Mutations in a minibinder against a Lawsonella DUF4439 protein

The target was a DUF4439 domain-containing protein from Lawsonella, possibly a single domain of it.

Target sequence: MVAGCTQGRQNTVDPLYQLLASAQSDVAAASSLRSSSAHVNDVITVRKAHIAALQAEISRQEKLWEKPATPSSSAPHTVGSLKKLRRHLTDASQEALTVVASSAGYRAGLAGSIAASCNALAKVVLS

Starting binder sequence: MKEETKEVSKEIKELLKEAEDKKELVKALYKLRKPLIKAFEAAGEDEKERKEAFKSVWKNTKLTIEVVKKN

Backbone model:
Amino acid sequence: MVAGCTQGRQNTVDPLYQLLASAQSDVAAASSLRSSSAHVNDVITVRKAHIAALQAEISRQEKLWEKPATPSSSAPHTVGSLKKLRRHLTDASQEALTVVASSAGYRAGLAGSIAASCNALAKVVLS
Amino acid sequence: MKEETKEVSKEIKELLKEAEDKKELVKALYKLRKPLIKAFEAAGEDEKERKEAFKSVWKNTKLTIEVVKKN
């Protein structure tokens, strides 16, 4: 009997939820830093597009099941500087690349695009 | 299937690693088209579904390209 493995599924979070939470955190952090740099608006624009795509895909797969709790109840991560936001984006790129490696189809493509966008934001927009 | 997306992930990482300035990054982002298509092919979706899904992902990638170009 291998019952231990089956209990993890109610705790297993779709990897896209991790990417969604990361994007929401970046939007919150960038919004609090607007007075420090106008370039954070580009971070907000791009990461909001990721939020929309991630929410749409998560909803598409879960509309036949109970609706997940709204992501807006997540505790936002506070990032107190542009340097920390840049590091967060670099980390988000690496996380998205691991999602590509463990996914297929639309999910892998979306994660790949997210990884590239986060890399570009960190390297060019917030450099 | 998973092996193909592991290769896709690695290919994307290498493209992004090479690009250090704005001009090179724009080129790298356009070069993503091939590995992103590979990710959709790995899922075995029919051509119509693959094209619609790719169009959505590519739209977000192009948004990033425009942001990079203006900065």

All structures and binding effects described here are computational predictions, not measurements.

1. With T61N in place, the binder was predicted to bind about as well as the starting design, which remained the running best. Thr61, in the binder's third helix, had hydrogen-bonded to target Ser113, whereas Asn only grazed it. That bond was apparently dispensable.

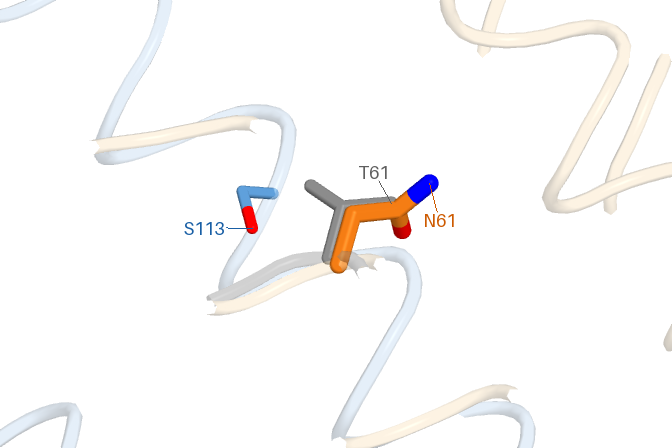
T61N beside target Ser113, with the old side chain gray, the new one orange and the target blue. Each close-up shows one of several predicted models, with close polar atoms joined by dashes; only those that persist from model to model count as bonds in the text.

2. The predicted effect of K2N/S56E/N60L on affinity was beneficial, and this candidate became the running best. Leu60, in the third helix, rested against target Ala49, which Asn had only brushed. Asn2 gave up Lys2's packing against target Ser102, and Glu56, like Ser, hardly reached target Tyr106. The new nonpolar contact was the likeliest contributor, though it was not tested alone.

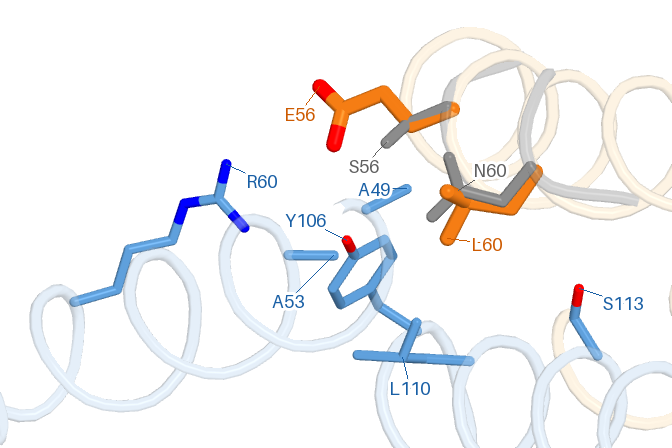
N60L and S56E with target Ala49, Ala53, Arg60, Tyr106, Leu110 and Ser113.

3. Set against the running best, N2D/A43S/V68A was a weaker predicted binder. Ala43, in the second helix, had sat against target Ala104, and the more polar Ser scarcely met it. Asp2 and Ala68 made only glancing contacts, and binder Thr5 lost its hydrogen bond to the target's Val100 backbone. Several small losses may have added up.

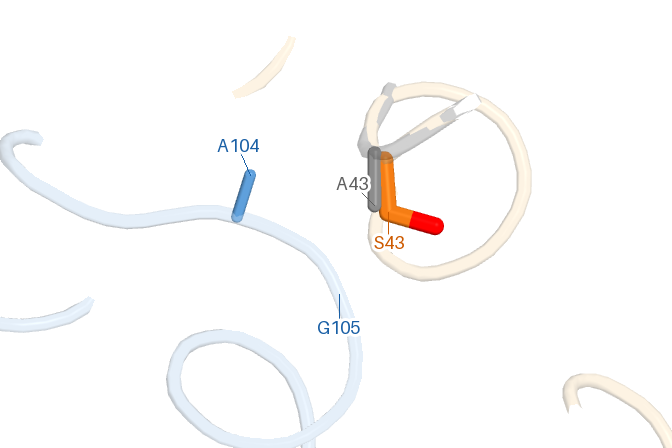
A43S near target Ala104 and Gly105.

4. As for T5L/L32Y/V68W, predicted binding got far worse, and the binder could not be placed reliably. Thr5, in the first helix, had hydrogen-bonded to the target backbone at Val100, Ala101 and Ser103, which a Leu side chain cannot do. Tyr32 and Trp68 also added bulk near target Ala116 and Ala120, so the blame could not be apportioned.

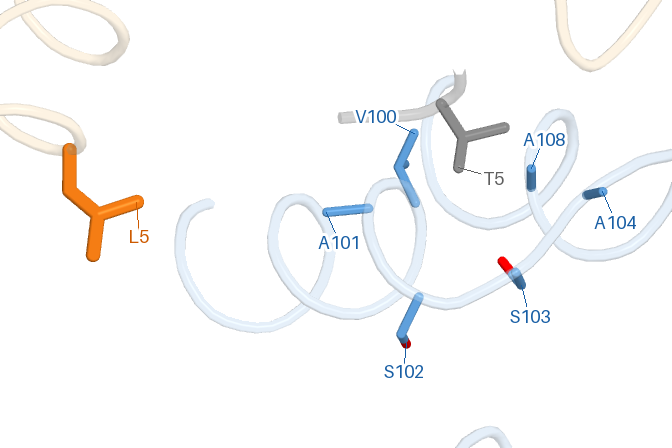
T5L laid onto the earlier pose, with target Val100 through Ala104 and Ala108.

5. The model indicated that N2K/A19N/T64W greatly weakened the interface, leaving the binding geometry uncertain. Thr64 had nestled against target Ser117 and hydrogen-bonded to it, and an indole there might not fit. Lys2 merely restored the starting residue, but Asn19 could also have disturbed the binder loop whose backbone bonded to target Lys123.

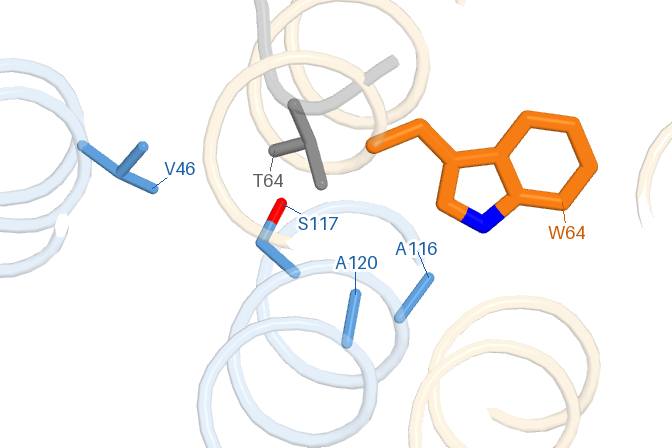
T64W laid onto the earlier pose, with target Val46, Ala116, Ser117 and Ala120.

6. With L36S/T61Q/V67Y in place, the binder was expected to bind far worse, and no trustworthy complex emerged. Leu36 had covered target Gly109 and Gly112, Thr61 had bonded to target Ser113, and Val67 had lain against target Asp42 and Val46. Ser removed nonpolar cover, while Gln and Tyr may have crowded close-fitting sites.

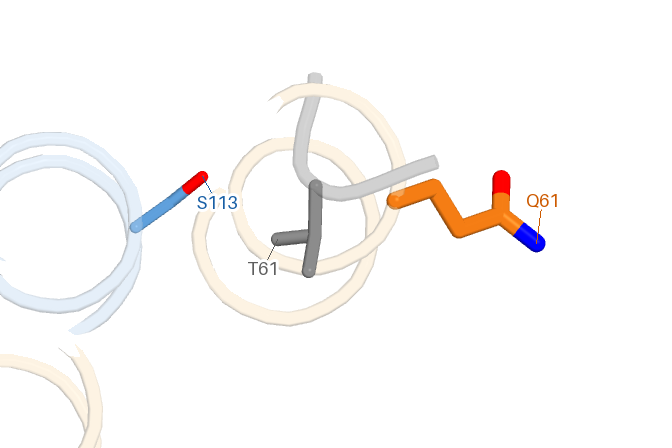
T61Q laid onto the earlier pose, beside target Ser113.

7. The computed effect of F40I on affinity was favorable, making it the running best. Phe40, in the second helix, had contacted target Gly105 and Tyr106, and Ile retained only Gly105. Binder Val8 and Val57 also lost packing, so the contacts did not explain the gain. Perhaps a smaller side chain sat more comfortably over the glycine.

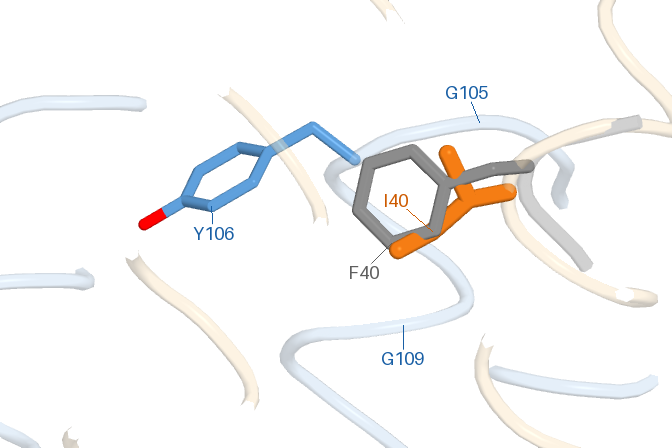
F40I with target Gly105, Tyr106 and Gly109.

8. Compared with the running best, L25V/E56K/T61V was a stronger predicted binder and took its place. Val25 kept Leu's contacts with target Ala120 and Val124, Lys56 lay against target Tyr106, and Val61 traded hydrogen bonding for packing at target Ser113. Binder Leu16, Lys22 and Leu32 gained contacts with target Ala115, Val124 and Ala116, respectively. This suggested closer seating, although no single mutation could be credited.

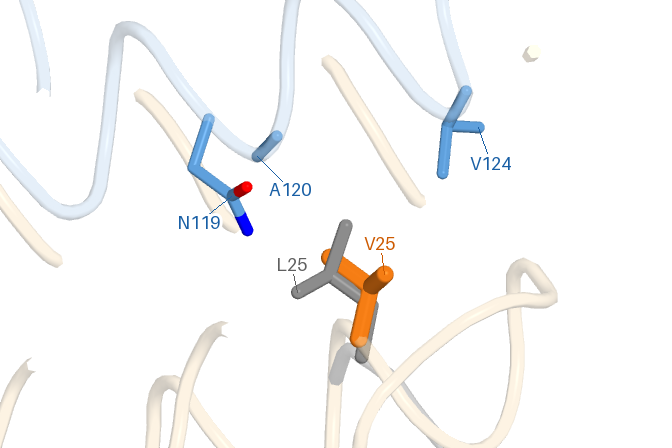
L25V with target Asn119, Ala120 and Val124.

9. With L36T, predicted binding stayed about where it was, and the running best was kept. Leu36 had spanned target Gly109 and Gly112, whereas the shorter Thr made no persistent contact. Covering those glycines seemed to contribute little.

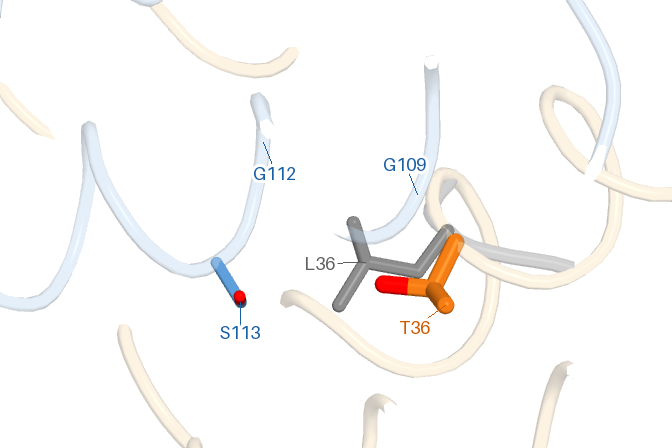
L36T opposite target Gly109, Gly112 and Ser113.

10. In the model, L63A left binding essentially intact, and it was not adopted. Leu63 had leaned on target Thr45 and Val46, which Ala no longer reached consistently. Neighboring residues of the third helix presumably held this region well enough.

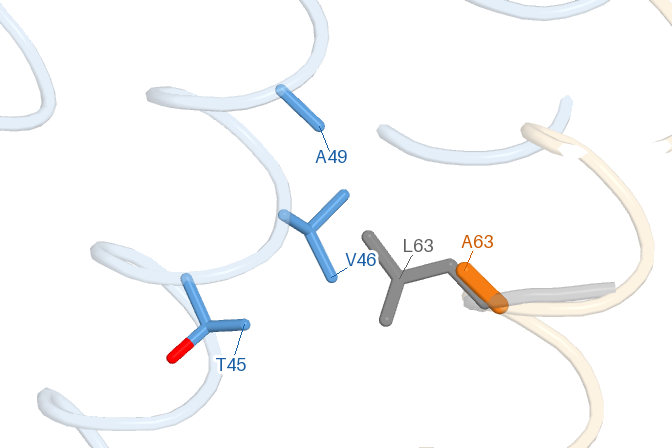
L63A opposite target Thr45, Val46 and Ala49.

11. Carrying S9R/E20K/L36Y, the binder was predicted to bind far worse, and its pose shifted. Arg9 lost Ser's hydrogen bond to the target's Leu97 backbone and its packing against target Val100 and Ala101. Lys20 replaced a salt bridge to target Lys123 with a like charge. Tyr36 met target Ser113 instead of the glycines, and binder Thr5 lost part of its hold. Excess bulk and the charge reversal were both plausible causes.

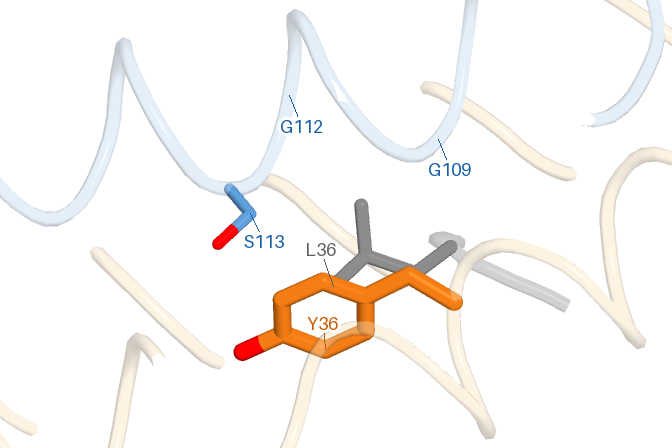
L36Y with target Gly109, Gly112 and Ser113.

12. No appreciable effect on affinity was expected from K6Y/K13N/A42T, and the running best stood. In the first helix, Tyr6 loosened the contact with target Ala101, while Asn13 still touched target Leu97. Thr42 added a hydrogen bond to the target's Gly105 backbone, but binder Thr5 lost its packing against target Ala104. Gains and losses may have cancelled.

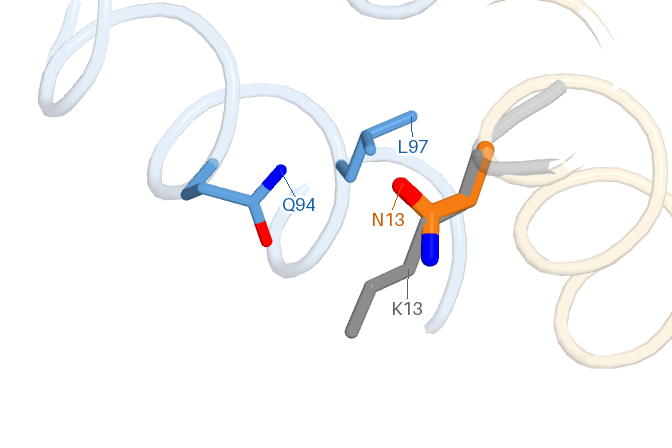
K13N with target Gln94 and Leu97.

13. Relative to the running best, I12V/L29W/I40V was a much weaker predicted binder. Val12 still met target Leu97, but Val40 only skimmed target Gly105. Trp29 spread from target Ala116 onto Ser117 and Ala120, while binder Leu32 lost its contact with that same Ala116. The indole may have propped the helices apart, though the two truncations could also have mattered.

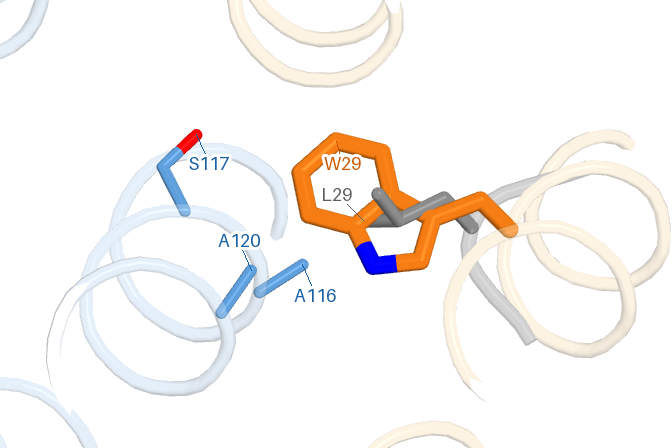
L29W against target Ala116, Ser117 and Ala120.

14. When it came to T64S, predicted binding hardly moved, and Thr was retained. Ser64 preserved both the hydrogen bond and the packing with target Ser117, suggesting that the methyl group was expendable.

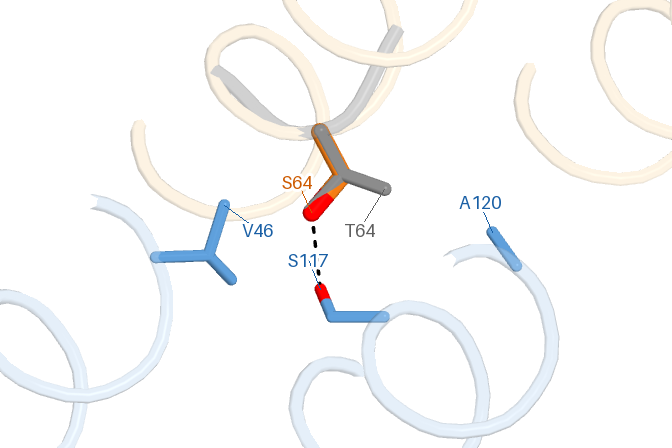
T64S with target Val46, Ser117 and Ala120.

15. The model put N2F/V68I/N71T about level with the running best, which was kept. Phe2 extended from target Ser102 onto Ser103 and Ala104, and Ile68 reached target Ala120 as well as Val124. At the binder's C-terminus, however, Thr71 lost Asn's hydrogen bonds to target His39 and Asp42. Added packing may have offset the polar losses.

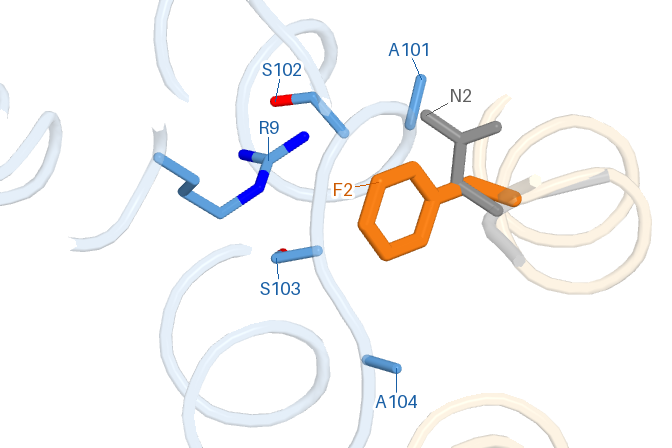
N2F with target Arg9 and Ala101 through Ala104.

16. With S9G/A19L/L32Y in place, the binder was expected to bind far worse. Gly9 lacked the hydroxyl that had bonded to the target's Leu97 backbone, and nearby binder Thr5 and Lys6 lost contacts too. Leu19 lay against target Ala120 and Lys123 but lost the backbone bond to the latter, while Tyr32 still met target Ala116. A loosened first helix was one reasonable explanation, though Tyr32 had also appeared in the much weaker candidate 4.

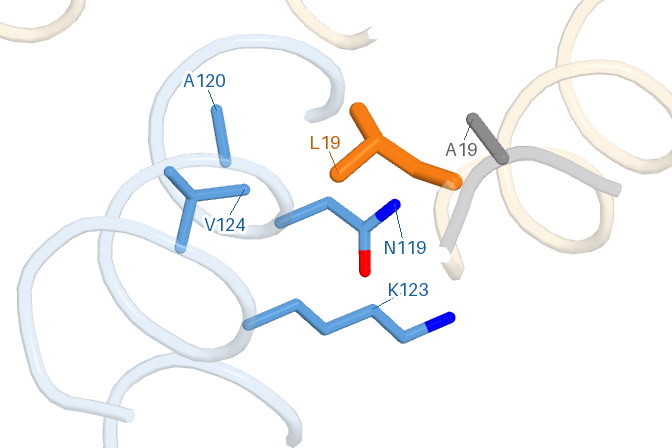
A19L with target Asn119, Ala120, Lys123 and Val124.

17. The predicted effect of S9M/E20G/V68I on affinity was detrimental, and it was not carried forward. Met9 contacted target Leu97, Val100 and Ala101 but lost Ser's hydrogen bond, and Gly20 abolished the salt bridge to target Lys123. Ile68 still touched target Val124 and had been tolerated in candidate 15, which pointed toward the polar losses.

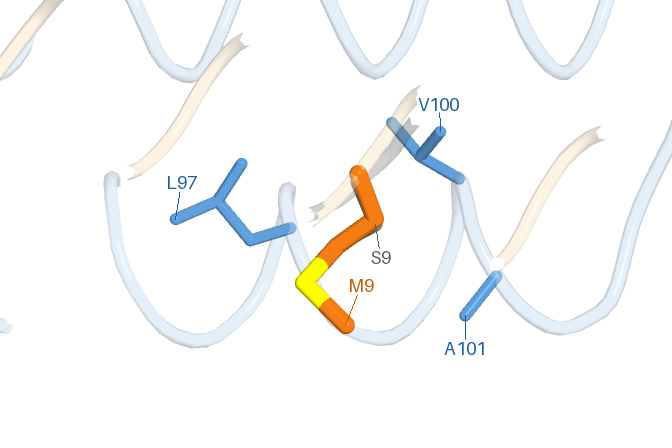
S9M with target Leu97, Val100 and Ala101.

The best design overall was candidate 8, carrying K2N/L25V/F40I/S56K/N60L/T61V relative to the start. It was predicted to bind far better than the starting design, with a confidently modelled interface.

Final binder sequence: MNEETKEVSKEIKELLKEAEDKKEVVKALYKLRKPLIKAIEAAGEDEKERKEAFKKVWKLVKLTIEVVKKN

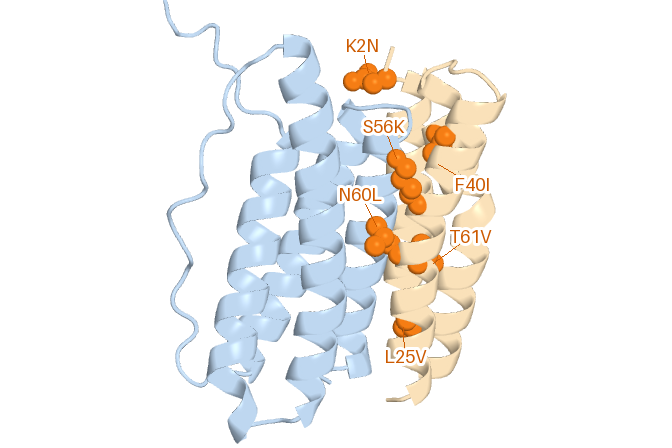
The final complex, with the target pale blue, the binder pale orange and side chains that differ from the start as orange spheres.

The predictions favored compact side chains against this target's alanine- and glycine-rich surface. The best design placed Ile40 over target Gly105, Val25 against target Ala120 and Val124, Leu29 and Leu32 against target Ala116, Leu60 against target Ala49, and Val61 against target Ser113, with Lys56 alongside target Tyr106. Of these choices, only Ile40 was shown to help by itself.

They also favored keeping small hydroxyl residues: Thr5 and Ser9 for the target backbone between Leu97 and Ser103, and Thr or Ser at binder position 64 for target Ser117. Binder Ala19 and Glu20 were best left to engage target Lys123. Binder Leu36 and Leu63 could each be shortened at little predicted cost.

The changes to avoid were large aromatics at binder positions 29, 32, 36, 64, 67 and 68, replacement of Thr5 or Ser9, and loss of the acid at position 20. Each of these appeared only alongside other mutations, so their individual predicted costs remained uncertain.